# Reading the interface between a minibinder and RutF

The starting design is a 77-residue minibinder with three helices. It rests its first helix, its third helix and the loop before the third against the target, the FMN reductase (NADH) RutF from Hyphomicrobiales.

Starting binder: GLTANERQRVGIEGVKRRLRREAREAFGRLESDEELVEYYERFMAELDLGTIAEQHLDELEDVYEELLEEFRARRRR

Target: MLKRQTIDSRDYRDAMARYAGHVQIATTAHEGVRRGVTVTAACSVSDNPGTLLVCLNHSNPHNEIFAESGVFALNSLMSGHEDLAMAFSGLEDLTVDERFARAQWDTITTGAPTLVGAAAVFDCRLIEAKIVATHTVLFGEVTGLRKGPAGPALLYLDRGYHSV

All structures and binding effects here are computed, and none was measured in an experiment. Residues belong to the binder unless marked as the target's.

Helix 1 lies against target Met86 and Tyr156, while the loop offers Asp48 to target Arg35 and Arg99. Helix 3 begins against the target strand from Thr38 to Ala41, then presents acidic side chains to target Arg10 and Arg13. Each mutant is built on and compared with the baseline, the best design so far, and its mutations carry forward only if it scores above that baseline.

## The loop and its flanking helices

Asp48 forms two salt bridges, and Gly50 shares a backbone hydrogen bond with target Ser89. What happens with Asp48Arg and Gly50Met? Predicted binding is weaker. Arg48 loses both bridges, while Met50 lodges against target Val37, Thr38 and Phe88. Charge repulsion or crowding of the loop could be responsible.

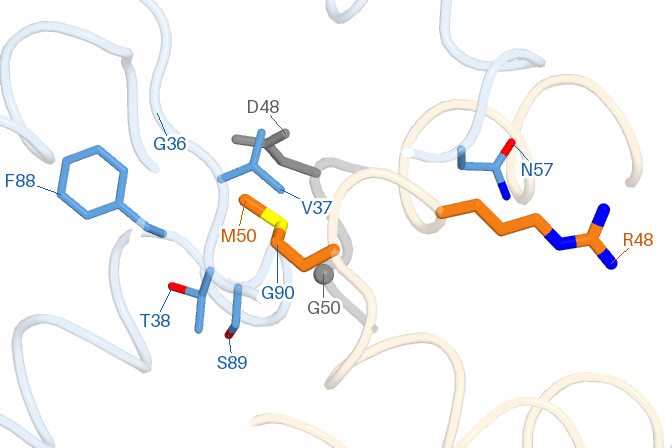
Asp48Arg and Gly50Met near target Val37, Asn57 and Phe88, with the old binder overlaid on the new pose, old side chains gray, new ones orange and target residues blue. The close-ups each come from a single predicted structure, whose polar contacts are dashed; a bond that most other predictions lack is treated as absent in the text.

Ala45 and Leu47 only graze the target, whereas Thr51 sits against target Val39 and Ala41. How do Ala45Arg, Leu47Ala and Thr51Asp fare? The mutant scores above the baseline and replaces it. Arg45 reaches target Ser59, and Asp51 adds hydrogen bonds to the target's Thr40 side chain and Ala41 backbone. A carboxylate suits such donors, which may explain the gain, though no mutation is isolated.

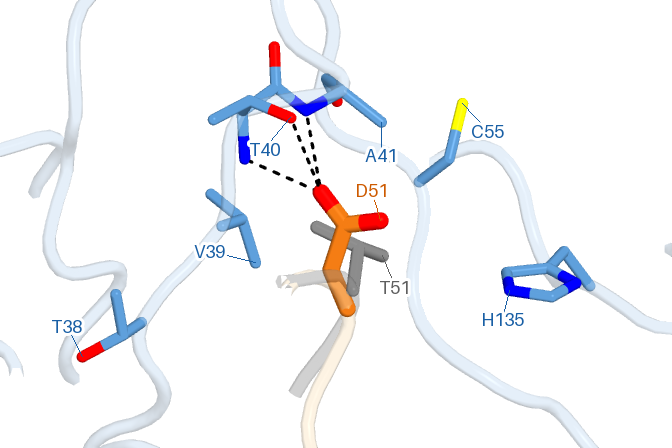
Thr51Asp beside target Val39, Thr40 and Ala41.

Arg45 now leans on target Ser59, and Leu60 has no lasting target contact. What follows from Arg45Ala and Leu60Phe? The pair is expected to help and joins the baseline. Ala45 makes little contact and Phe60 nothing steady, so their contacts do not explain the gain.

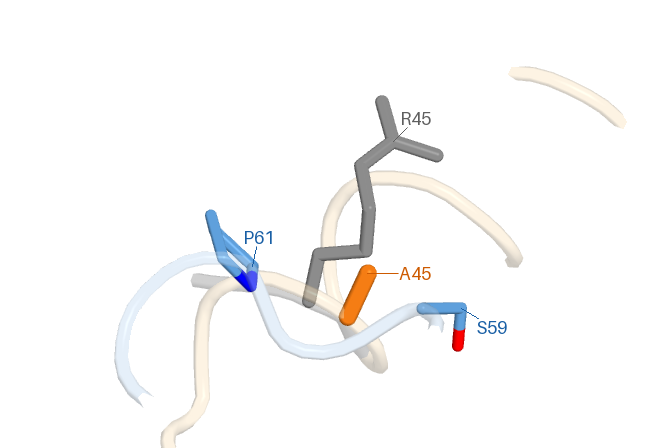
Arg45Ala near target Ser59 and Pro61.

## Around target Tyr156 and Leu91

Gln8 hydrogen-bonds to target Tyr156 and Arg159, and Glu61 pairs with target Arg10 and Arg13. What do Gln8Asn and Glu61Trp do? Together they are predicted to be neutral. Asn8 keeps the tyrosine bond while Trp61 loses both bridges, perhaps tolerably because Asp58 gains one to target Arg10.

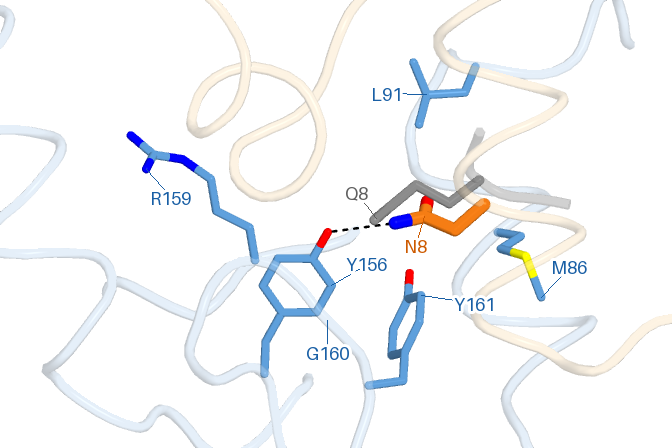
Gln8Asn near target Met86, Tyr156 and Tyr161.

Asp51 bonds to the target strand, and Ile52 nestles among target Val23, Thr38, Thr40, Tyr156 and Tyr161. What about Asp51Thr and Ile52Pro, with Arg74Tyr away from the interface? Predicted binding is about the same. Thr51 gives up the aspartate's extra bonds, while the Pro52 backbone gains one to target Tyr156. A loss and a gain may cancel.

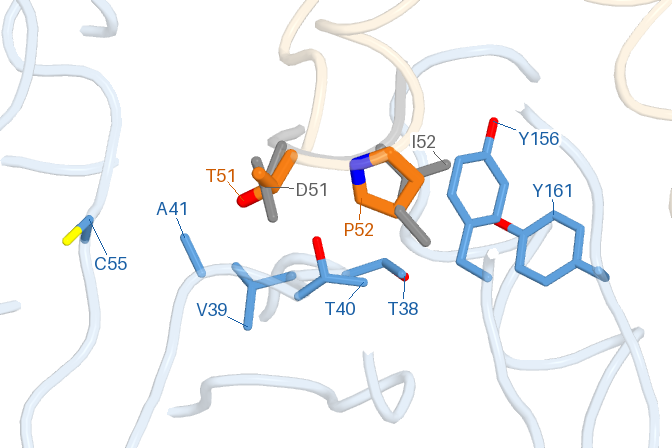
Ile52Pro and Asp51Thr beside target Thr38, Thr40 and Tyr156.

Asp48 still holds its two arginines, and Ala53 touches target Leu91. How does Asp48Trp with Ala53Leu compare? It scores level with the baseline. The salt bridges vanish, but Leu53 covers target Ser89 as well as Leu91, possibly compensating.

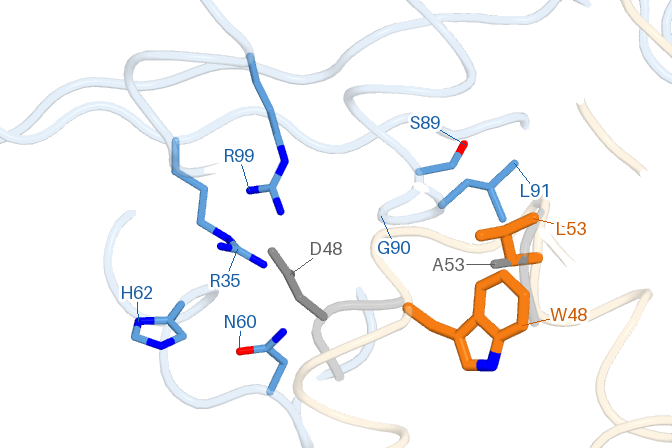
Asp48Trp and Ala53Leu near target Arg35, Leu91 and Arg99.

Asn5 bonds to the backbone of target Tyr161, Gln8 to target Tyr156 and Arg159, and Asp51 to target Thr40 and Ala41. Where do Asn5Tyr, Gln8Trp and Asp51Asn lead? Predicted binding is far weaker. All those hydrogen bonds disappear, although Trp8 finds one with target Tyr161 and Asn51 with target Cys55. Disrupting two polar patches at once probably outweighs the new contacts.

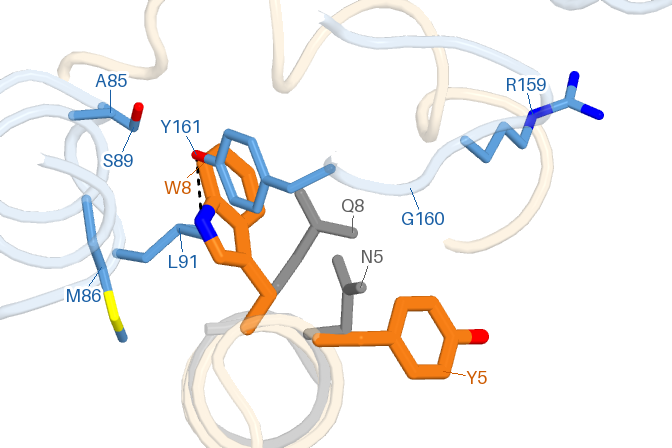
Gln8Trp and Asn5Tyr near target Met86, Gly160 and Tyr161.

## Along helix 3 and the loop

Leu49 lies on target Gly90, and Glu54 hydrogen-bonds to target Asn57 and His135. What is the effect of Leu49Phe and Glu54Asn? The predicted effect is negative. Phe49 adds contact with target Leu91, but Asn54 makes neither bond, probably because it is too short.

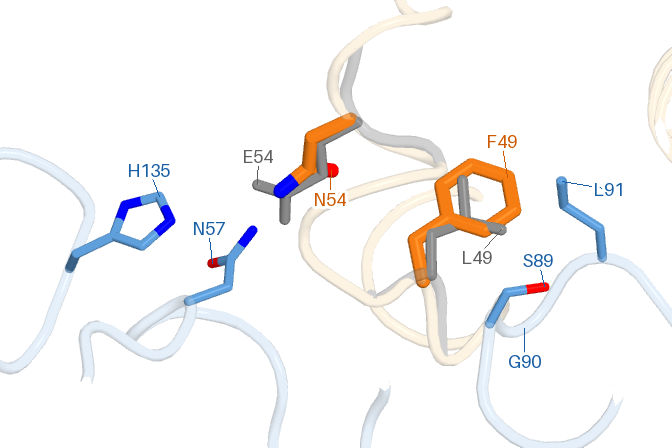
Leu49Phe and Glu54Asn near target Asn57, Leu91 and His135.

Glu46 brushes target His62, and Leu57 rests on target Arg13. Do Glu46Val and Leu57Val matter? They are expected to hurt. Val57 still meets the arginine, but Glu54 loses its bond to target His135. Valine also suits helices poorly, which may contribute at either position.

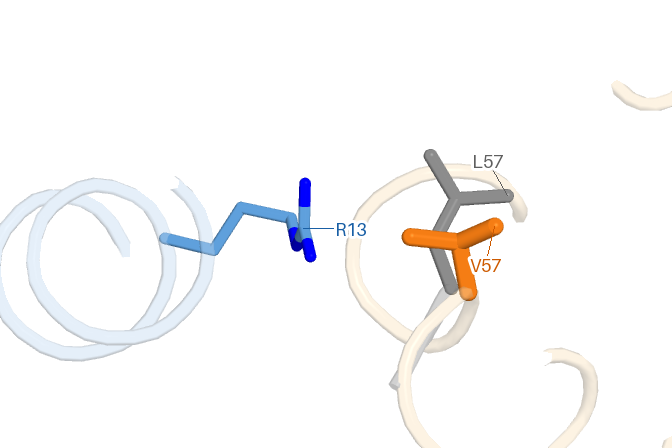
Leu57Val beside target Arg13.

With Asp48 in its salt bridges and Ala53 on target Leu91, what comes of Asp48Leu and Ala53Tyr? The predicted effect is negligible. Leu48 forfeits the bridges, while Tyr53 adds contact with target Ser89 and a hydrogen bond to target Tyr161. Again, a larger residue at 53 may offset the loss.

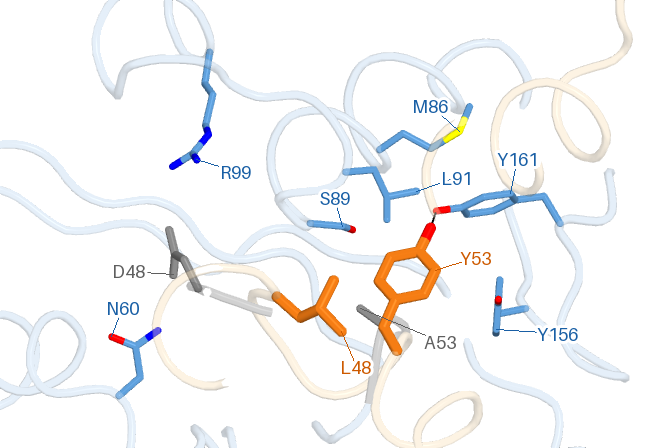
Asp48Leu and Ala53Tyr near target Leu91, Arg99 and Tyr161.

Asp51 grips the target strand, while Glu61 and Asp62 both pair with target Arg10. How do Asp51Gly, Glu61Asp and Asp62Phe perform? The combination is predicted to be deleterious. Gly51 keeps only a backbone bond to target Thr38, Ile52 loses some packing, and both bridges to target Arg10 go. Any of these losses could contribute.

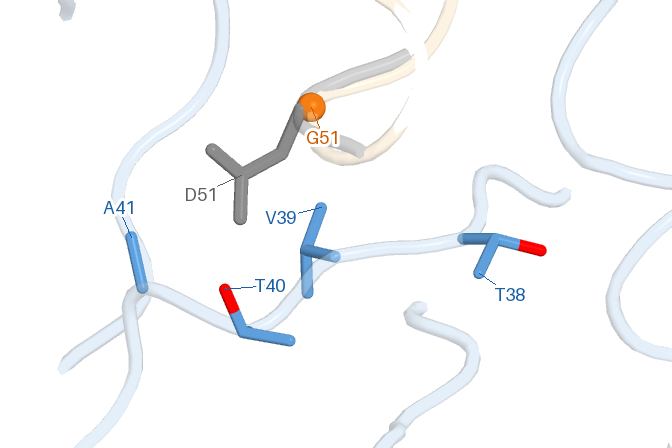
Asp51Gly beside the target strand from Thr38 to Ala41.

## The target strand and its surroundings

Ala47 skims target Gly90, and Ile52 contacts both the strand and target Tyr156. What do Ala47Leu and Ile52Pro bring, with Asp51 in place? Predicted binding is stronger, and this mutant becomes the baseline. Leu47 stays marginal, while Pro52 lies against target Thr38 and Val39 and bonds through its backbone to target Tyr156. Proline often suits a helix's first turn and may steady this one, although restoring Leu47 could also matter.

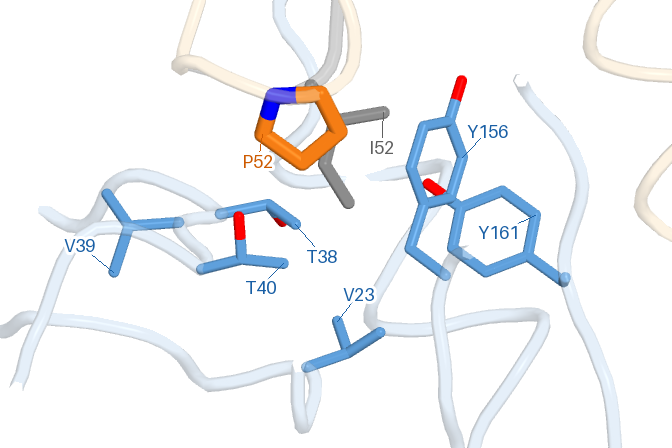
Ile52Pro among target Thr38, Val39 and Tyr156.

Besides its bridges, Asp48 now hydrogen-bonds to target Asn60 and His62, and Gln55 touches target Ala17 and Tyr156. What changes with Asp48Gln and Gln55Asp? The mutant scores below the baseline. Gln48 hydrogen-bonds to target Arg35 but cannot form salt bridges, and Asp55 trades both packing partners for target Arg159. Lost charge pairing and shorter reach are both plausible causes.

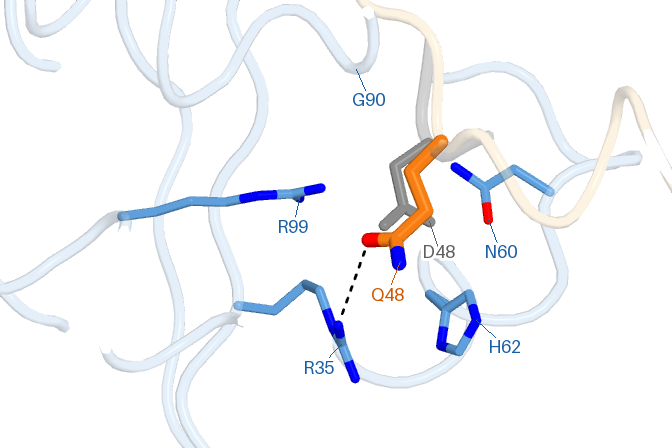
Asp48Gln near target Arg35, Asn60, His62 and Arg99.

Leu47 lightly touches target Gly90, as Gly50 does target Val37, Thr38 and Ser89. How do Leu47Ile and Gly50Glu fare? They are expected to hurt. Glu50 gains hydrogen bonds to target Asn57 and Asn63, but neighboring Asp48 and Leu49 lose contacts. As with methionine, a long side chain here may unsettle the loop.

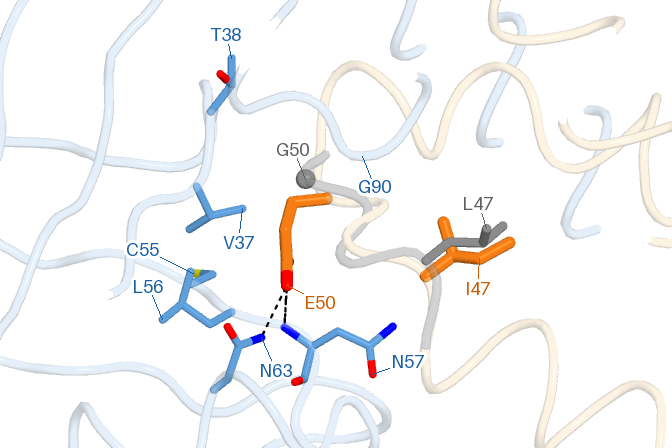
Gly50Glu and Leu47Ile near target Val37, Asn57, Asn63 and Gly90.

Val37 has no stable target contact, and Leu47 very little. What of Val37Phe with Leu47Ile? The predicted effect is negative. Neither new residue gains a partner, and Asp48 again loses its bond to target His62. The cause may be indirect, through packing within the binder.

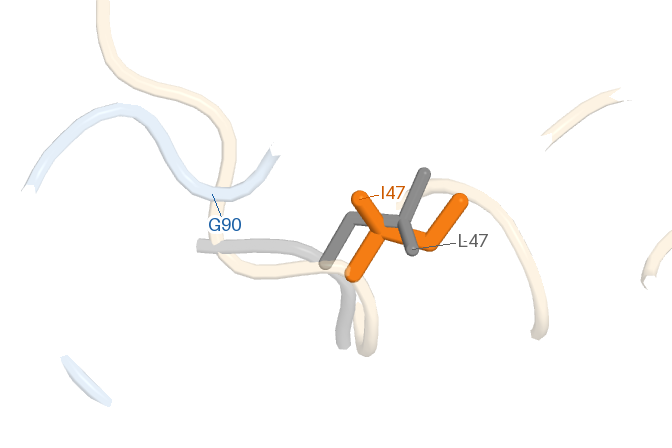
Leu47Ile beside target Gly90.

Arg7 forms salt bridges with target Asp83 and Glu92, and Pro52 bonds to target Tyr156. How do Arg7Tyr and Pro52Met compare? They score below the baseline. Tyr7 hydrogen-bonds to target Glu92 but loses the bridges, and Met52 packs much as isoleucine did, without proline's backbone bond. Either loss could account for the decline.

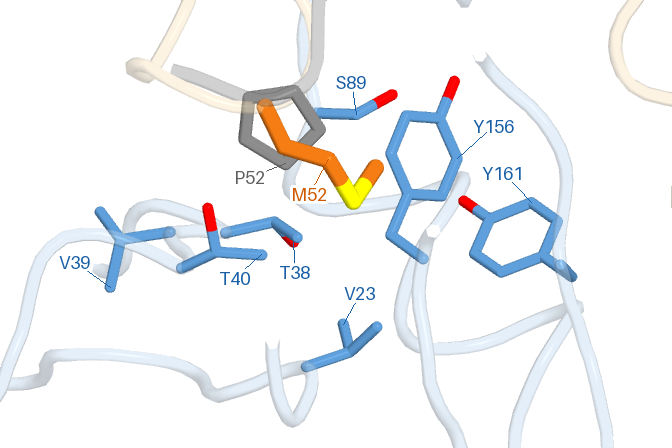
Pro52Met among target Val23, Thr38, Tyr156 and Tyr161.

Asp48 pairs with its arginines, Glu54 bonds to target Asn57 and His135, and Gln55 meets target Ala17 and Tyr156. What results from Asp48Glu, Glu54Tyr and Gln55Glu? Predicted binding is weaker. Glu48 preserves the bridges but not the hydrogen bonds to target Asn60 and His62, Tyr54 makes neither of the glutamate's bonds, and Glu55 leaves target Ala17. The lost hydrogen bonds are a likely cause.

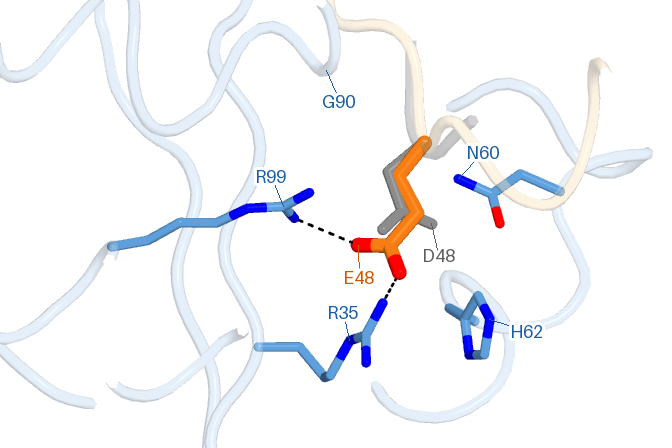
Asp48Glu near target Arg35, Asn60, His62 and Arg99.

## The interface as a whole

The best design comes from the Ala47Leu and Ile52Pro mutant. It differs from the start by Thr51Asp, Ile52Pro and Leu60Phe, and its predicted binding is far stronger. Its interface is modelled with confidence, with Phe60 now touching target Leu91.

Best design: GLTANERQRVGIEGVKRRLRREAREAFGRLESDEELVEYYERFMAELDLGDPAEQHLDEFEDVYEELLEEFRARRRR

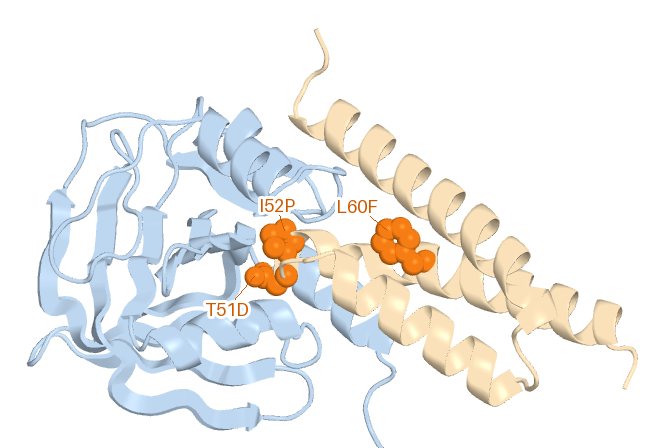
The final complex, with the target pale blue, the binder pale orange and side chains that differ from the start shown as orange spheres.

The predictions favor an aspartate at 51 to accept hydrogen bonds from the target strand, followed by a proline at 52 beside target Tyr156. Glutamate at 54 reaches target Asn57 and His135, polar amides at 5 and 8 bond to the target's Tyr156 to Tyr161 stretch, and nonpolar side chains at 12, 15, 53 and 60 cover target Leu91. Complementary charges complete the interface: Arg7 faces target acids, while Asp48 and the acids at 58, 61 and 62 face target arginines. Glu61 appears replaceable, whereas losing Asp48 is tolerated only alongside a larger residue at 53.

The predictions disfavor mutants with long side chains at 50, isoleucine at 47, valines at 46 and 57, or aromatics in place of the polar residues at 5, 7, 8 and 54. Because the mutations come in groups, each preference at a single position remains an inference.